Engineer: The site on this TfoX/Sxy family protein from Bowmanella denitrificans is mostly helical, with greasy side chains set among acidic and polar ones. A nanobody has to cover the grease without burying a charge that has no partner.

The target sequence is: MTDLASLPGLGPKSARWLNESGIHSLAQLQAIGAIRAYAMVSAQRPVSLNLLYALVGALEGRRWQDVAKQDRASLIMALDGYQQLTQMAKEDDQPA

The starting nanobody is: QVQLVESGGGLVQAGGSLRLSCAASGRTFRYFPMGWFRQAPGKEREFVAVVLPGGDVTDYAHSVKGRFTISRDNAKNTVYLQMNSLKPEDTAVYYCAVGLGGRSESRYGYWGQGTQVTVSS

Predicted complex (target, then binder):
């Protein structure tokens, strides 16, 4: 299965956005994870948290509406943590 | 606040097994790669293993592949390292880490304080 548009909560538009960011399959999305995938798309264009909920739902077999109700606070914390970890990783990779 | 606490270290004879655990508190990390690094006396900290958020994608240092298995339990916010066929060369302080994944320690922003593993010959 390589068609991300067929996953629950995702459609042709979000699948195109993922493809433009280099993510073409469920296996790739699983390897990258929802937070990083959302960040990659968000860097290319404005998106809402609904996309993040849909990505989590696709990976966990959950409806995006349930993800939004149950995980919103945790996902906002994870996005903040991702930004902090990205900042720390860049600082640690300073050129020799 | 965020804490990563390793446990399960100790003294074991060569050929033996240990299981390390790392419990995270203060926030959930189920959406992040989690990994293990180790540091032997007088050496730099080196990559051991990483597990991606889905739990089924892993990577290992060549020196531990086939002997060590990383796994995670997102409900418990915990990552594990099953260490089999231990060798004296595995003697080190083992650190749990959370970050962006990969083999470079610079990709990880949260670290535990470490647990000692000593493998006697």
């Amino acid at each position: 299965m390589t068609d991300l548009a067929s996953l629950p909560g995702l459609g042709p538009k979000s699948a195109r956005w993922l493809n433009e960011s280099g993510i073409h399959s469920l296996a790739q999305l699983q390897a990258i994870g929802a937070i990083r995938a959302y960040a990659m798309v968000s860097a290319q264009r404005p998106v809402s948290l609904n996309l993040l909920y849909a990505l989590v739902g696709a990976l966990e077999g959950r409806r995006w509406q349930d993800v939004a109700k149950q995980d919103r606070a945790s996902l906002i914390m994870a996005l903040d943590g991702y930004q902090q970890l990205t900042q720390m990783a860049k600082e640690d990779d300073q050129p020799a | 606040q965020v804490q990563l606490v390793e446990s399960g270290g100790g003294l074991v004879q060569a050929g033996g097994s240990l299981r390390l655990s790392c419990a995270a508190s203060g926030r959930t990390f189920r959406y992040f790669p989690m990994g293990w690094f180790r540091q032997a006396p007088g050496k730099e900290r080196e990559f051991v293993a990483v597990v991606l958020p889905g739990g089924d994608v892993t990577d290992y240092a060549h020196s531990v592949k086939g002997r060590f298995t990383i796994s995670r339990d997102n409900a418990k916010n915990t990552v594990y390292l099953q260490m089999n066929s231990l060798k004296p060369e595995d003697t080190a302080v083992y650190y749990c880490a959370v970050g962006l994944g990969g083999r470079s320690e610079s990709r990880y922003g949260y670290w535990g304080q470490g647990t000692q593993v000593t493998v006697s010959s």

What are we working from?

Analyst: The starting design has no reliable placement on the target. All structures and outcomes here are computed, with each effect read from a comparison of modelled interfaces rather than a measurement. Each round changes the best nanobody so far, the template, and is judged against it. Numbering runs sequentially along each chain, not by an antibody scheme.

Engineer: What does R27Y/S106L/Y108N do?

Analyst: It ranks lower than the start. It removes a positive charge from CDR1, while CDR3 gains a greasy side chain and loses a ring. Neither design docks convincingly, so contacts cannot explain the drop.

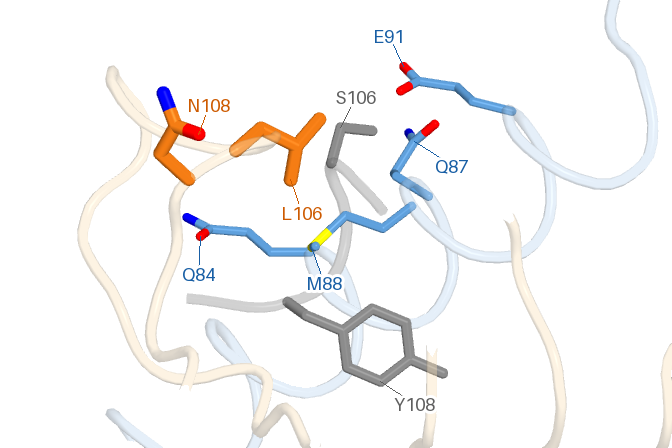
S106L and Y108N near target Q84, Q87, M88 and E91, with the old binder laid onto the new pose, old side chains gray, new ones orange and target residues blue. These views use one predicted model apiece and draw its polar contacts as dashes; the text counts only contacts that most of the models share.

Engineer: And Y108N by itself?

Analyst: That also ranks worse. Trading this CDR3 ring for a small amide is unfavorable even alone, but the placement is still too uncertain to say why.

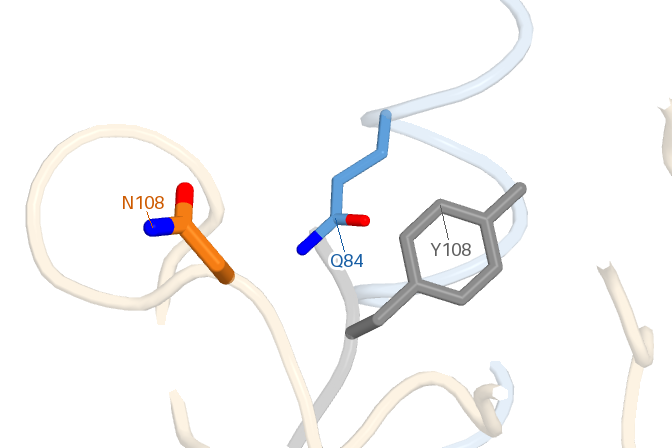
Y108N beside target Q84, with the old binder laid onto the new pose.

Engineer: How about S106P?

Analyst: The ranking is about the same. Proline restricts the CDR3 backbone, yet no dependable pose emerges, and the start remains the template.

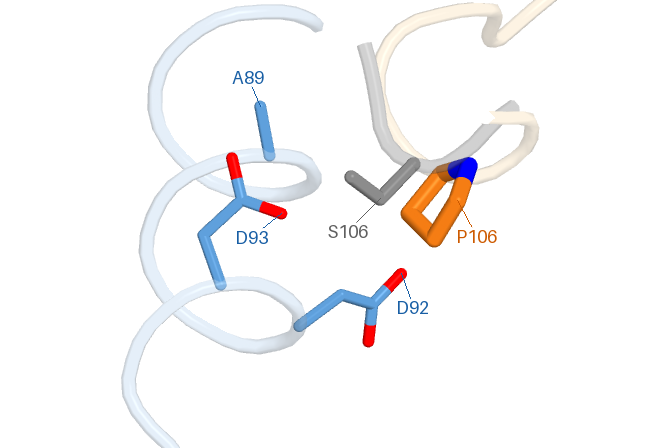
S106P with target A89, D92 and D93.

Engineer: What happens with F29L/P53Y/G54L?

Analyst: Predicted affinity rises, and this becomes the template. The nanobody now has a defined pose. In CDR2, Y53 lies against target G33 and L59, and L54 also meets that leucine. L29, in CDR1, makes no consistent contact. A ring can lie close over a glycine, and leucine suits leucine, so CDR2 plausibly supplies the gain, though the changes are not separated.

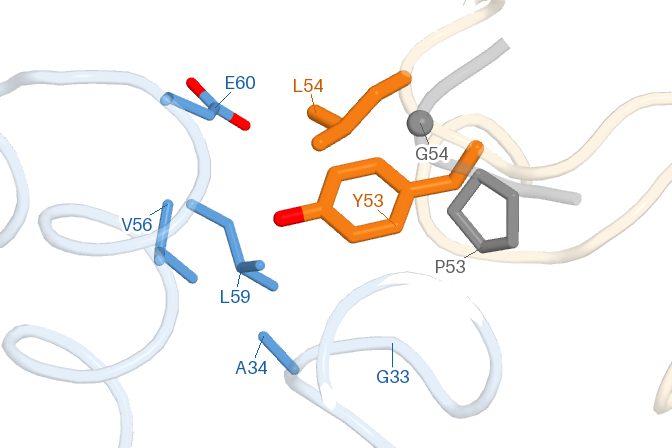
P53Y and G54L with target G33, A34, V56, L59 and E60.

Engineer: On that template, what about S106W?

Analyst: It is predicted to destabilize the complex. The binder's S106 has a backbone-to-backbone hydrogen bond with target K90 and a hydrogen bond to target D93. With tryptophan, the pose becomes uncertain. A bulky ring may fit poorly in that polar spot.

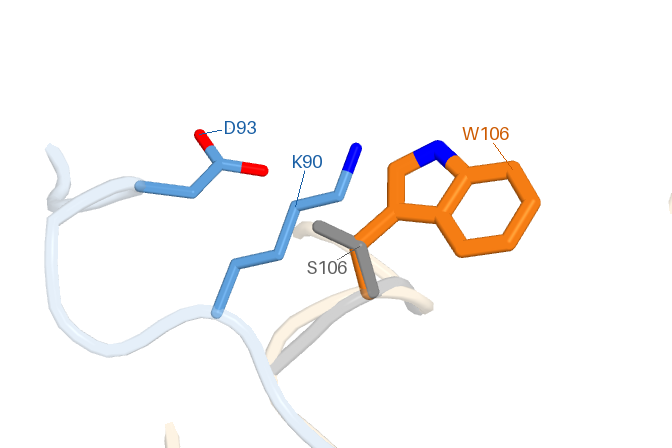
S106W near target K90 and D93, with the variant laid onto the earlier pose.

Engineer: How does F32H/L100F fare?

Analyst: It ranks far worse. In the template, F32 of CDR1 nestles among target I35, A78, Y82 and L85, while L100 of CDR3 touches target Y82, A89 and E91. The variant has no trustworthy pose. Histidine may be too polar for that greasy patch, or phenylalanine too bulky at 100, or both.

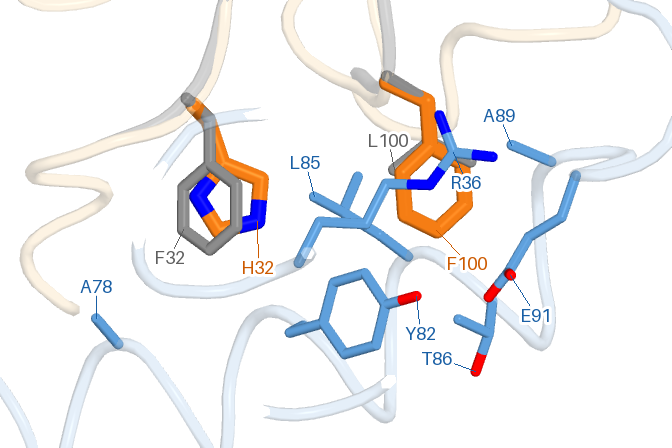
F32H and L100F near target A78, Y82, L85 and A89, with the variant laid onto the earlier pose.

Engineer: What about G109D?

Analyst: Predicted affinity falls sharply. This CDR3 glycine just grazes target L85, M88 and A89, and with aspartate the docking is no longer reliable. A carboxylate would find no partner among those nonpolar residues, and the loop may also need glycine's flexibility.

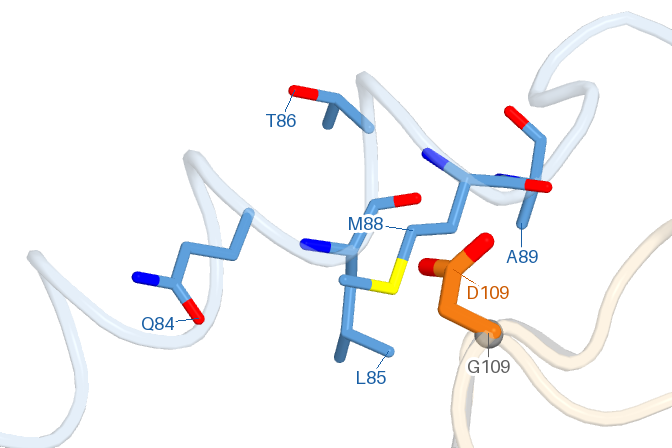
G109D near target L85, M88 and A89, with the variant laid onto the earlier pose.

Engineer: And T28Y?

Analyst: It ranks far higher and is carried forward. The CDR1 threonine reaches only target S74, whereas tyrosine spreads across S74, M77 and A78. The binder's L100 also trades target A89 for L85. The broad ring probably covers helix surface that the short threonine leaves open, and methionine is a good partner for an aromatic face.

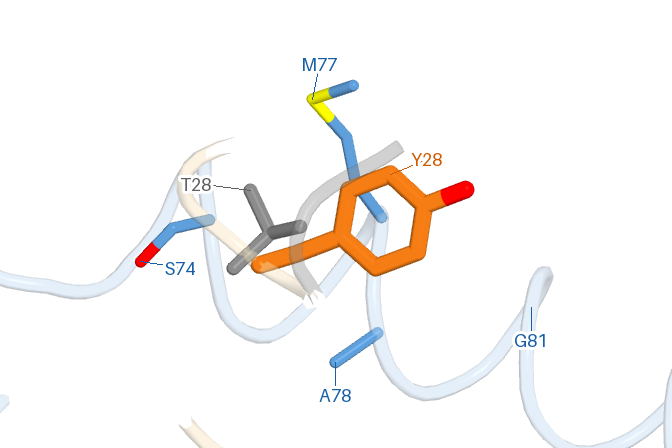
T28Y with target S74, M77, A78 and G81.

Engineer: What comes of F32G/Y53V/L54T?

Analyst: It is predicted to destabilize the complex greatly, and the nanobody docks differently. Binder position 32 gives up target I35, A78, Y82 and L85 for a faint touch on S74 and M77. Y53 loses target G33, L59 and a hydrogen bond to E60, with the valine only brushing I35 and A78. Position 54 leaves target Q30 and L59 and just reaches R36. Shrinking these side chains together probably removes too much nonpolar surface to hold the pose.

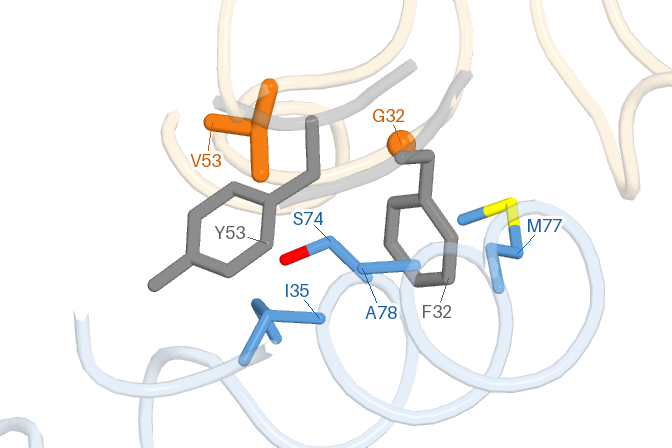
Y53V and F32G with target I35, S74, M77 and A78, with the old binder laid onto the new pose.

Engineer: What about G99I/L100G/S106E, all in CDR3?

Analyst: That ranks much lower, with no credible placement. In the template, L100 rests on target Y82, L85 and T86, G99 skims L85, and S106 lightly meets A89 and D92. Losing the leucine, crowding position 99 and bringing glutamate near the target's aspartate could each contribute.

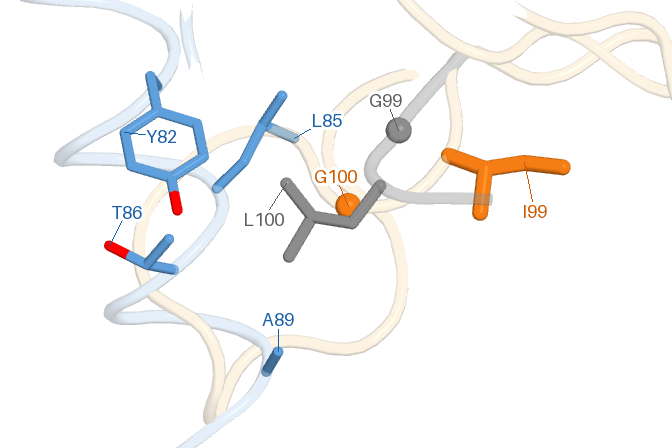
L100G and G99I near target Y82, L85, T86 and A89, with the variant laid onto the earlier pose.

Engineer: How does L52R do?

Analyst: Predicted affinity falls steeply. In CDR2, arginine keeps leucine's contact with target A31 and adds a hydrogen bond to its backbone. Elsewhere, the binder's Y31 loses its packing against target S74. Those small shifts do not readily explain so large a drop.

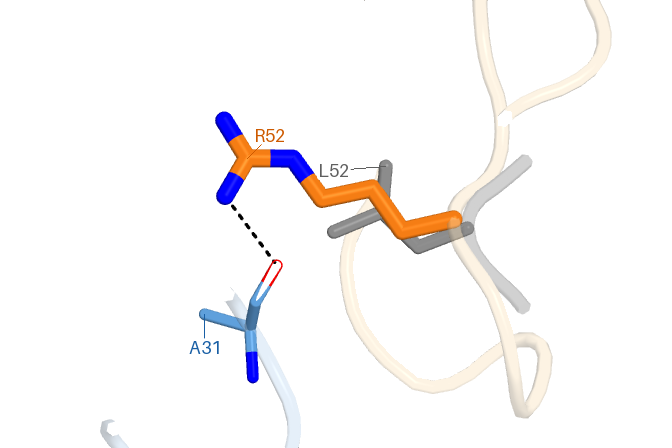
L52R with target A31.

Engineer: And L100H?

Analyst: It ranks worse, and the pose shifts. Leucine's contacts with target Y82, L85 and T86 give way to a histidine that leans on M77, hydrogen-bonds to D80 and makes a backbone-to-backbone hydrogen bond with G81. The new polar bonds apparently do not make up for the original hydrophobic fit.

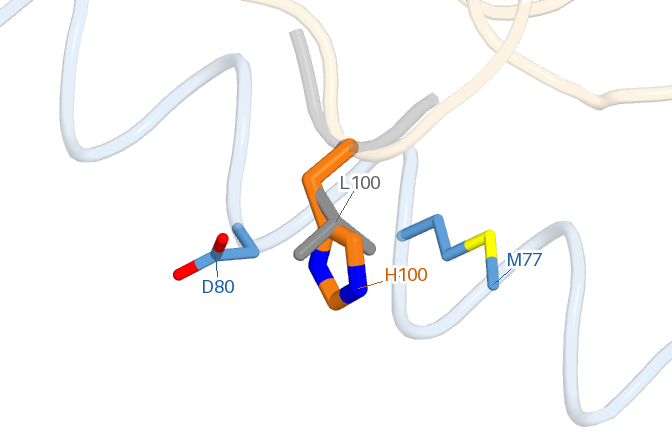
L100H with target M77 and D80, with the old binder laid onto the new pose.

Engineer: What does F32R/L54V/S106T give?

Analyst: A large fall in predicted affinity, and no settled pose. Arginine puts a charge where the binder's F32 meets target I35, A78, Y82 and L85, which makes it a likely culprit. But valine also shortens the side chain touching target Q30 and L59, and threonine adds a branch near A89 and D92, so the blame cannot be assigned.

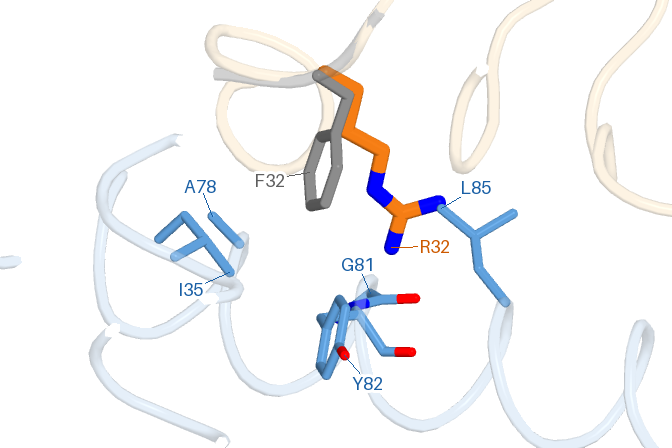
F32R near target I35, A78, G81, Y82 and L85, with the variant laid onto the earlier pose.

Engineer: What about Y28T/D56G?

Analyst: The pair ranks lower. Threonine at 28 keeps target M77 and A78 but loses S74. Position 56, in CDR2, has no lasting target contact as either residue, though the binder's L54 shifts from target Q30 to E60. Losing the ring is the likelier cause, given the earlier result for T28Y alone.

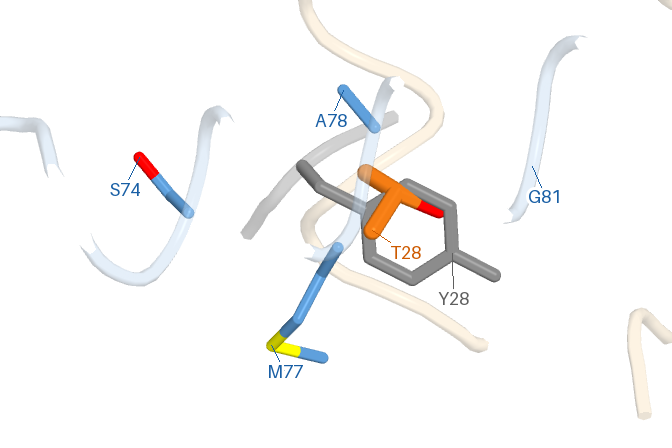
Y28T with target S74, M77, A78 and G81.

Engineer: And L52R/D56G?

Analyst: Together they are predicted to stabilize the complex, and this becomes the template. R52 again touches target A31 and hydrogen-bonds to its backbone. G56 stays off the target, and the binder's L54 again moves from target Q30 to E60. This time the binder's Y31 keeps its packing against target S74. Since L52R alone ranks far worse, its effect depends on position 56. Perhaps glycine lets CDR2 adjust around the arginine, but D56G is not tried alone, so the pair shares the credit.

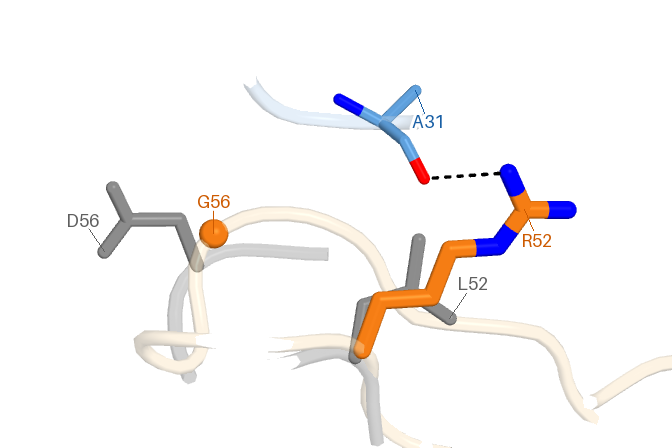
The L52R/D56G variant with target A31.

Engineer: What happens with Y31H?

Analyst: It ranks far worse. This CDR1 tyrosine sits against target I35, S74, L75 and A78 and hydrogen-bonds to D71 and S74. Histidine keeps I35 and L75 and picks up V56, but loses the rest, including the hydrogen bonds. A new bond from the binder's Y110 to target Q84 does not compensate. Tyrosine seems to suit this spot because its ring covers nonpolar surface while its hydroxyl can reach polar partners.

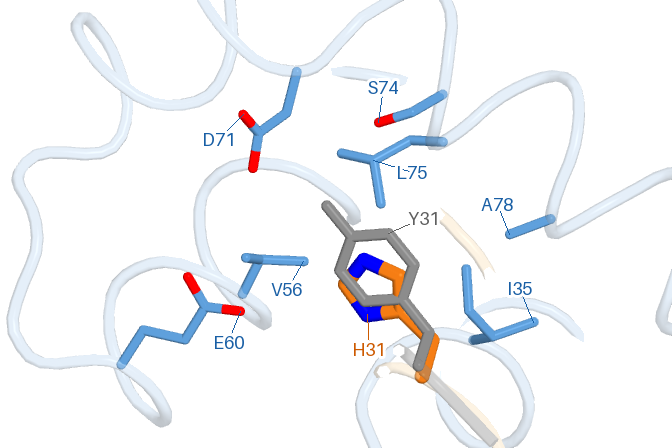
Y31H with target I35, V56, D71, S74, L75 and A78.

Engineer: How about Y110E?

Analyst: Predicted affinity falls. The CDR3 tyrosine lies on target L85, while glutamate keeps no regular contact. A charged side chain is presumably a poor cover for that leucine.

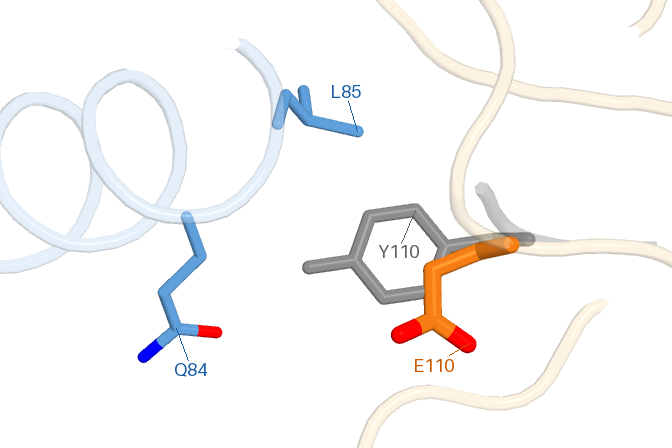
Y110E with target Q84 and L85.

Engineer: And Y28T/R52Q/Y53E?

Analyst: It ranks far lower. Threonine at 28 holds only target A78, losing S74 and M77. Glutamine at 52 preserves arginine's contact and hydrogen bond with target A31. Glutamate at 53 keeps target G33 but loses L59 and E60, and it may repel that acid. The lost rings are the likely cost, though no change is isolated here.

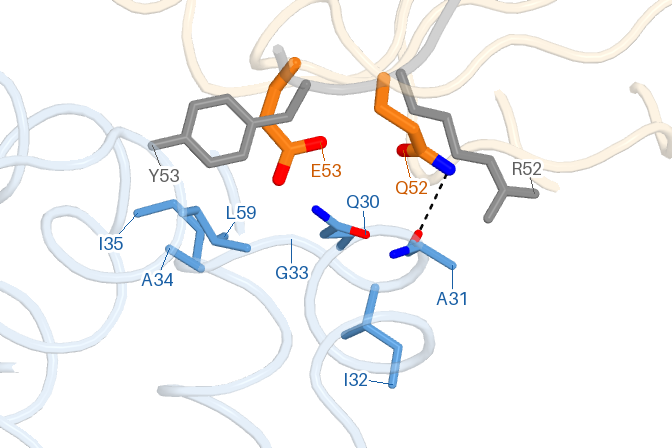
Y53E and R52Q with target A31, G33, I35 and L59.

Engineer: Which design comes out best overall?

Analyst: The one carrying T28Y/F29L/L52R/P53Y/G54L/D56G. It ranks far better than the start and has a confidently modelled interface, though whether it really binds is unknown.

Its sequence is: QVQLVESGGGLVQAGGSLRLSCAASGRYLRYFPMGWFRQAPGKEREFVAVVRYLGGVTDYAHSVKGRFTISRDNAKNTVYLQMNSLKPEDTAVYYCAVGLGGRSESRYGYWGQGTQVTVSS

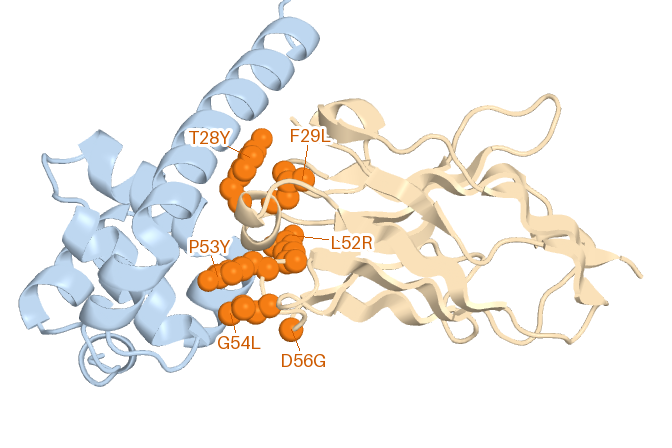
The whole final complex, with the target pale blue, the binder pale orange and side chains that differ from the start as orange spheres.

Engineer: So what does this target want from a binder?

Analyst: The predictions favor aromatic side chains in CDR1: Y28 across target S74, M77 and A78, Y31 bridging nonpolar surface and target D71 and S74, and F32 on target A78, Y82 and L85. The binder's R30, never varied, forms salt bridges with target E60 and D71, although it sits near the like charge of target R62.

In CDR2, they favor a tyrosine at 53 and a leucine at 54, against target L59 and E60. The binder's R52 and V57 meet target A31, with the arginine favored only alongside G56. In CDR3, they favor nonpolar cover for target L85 from L100 and Y110, with glycine kept at 109.

They disfavor shrinking these contact residues, putting histidine at 31 or 100, placing acids at 109 or 110, and, on an earlier template, tryptophan at 106. An added hydrogen bond is no guarantee of higher predicted affinity, especially when hydrophobic contact is lost with it.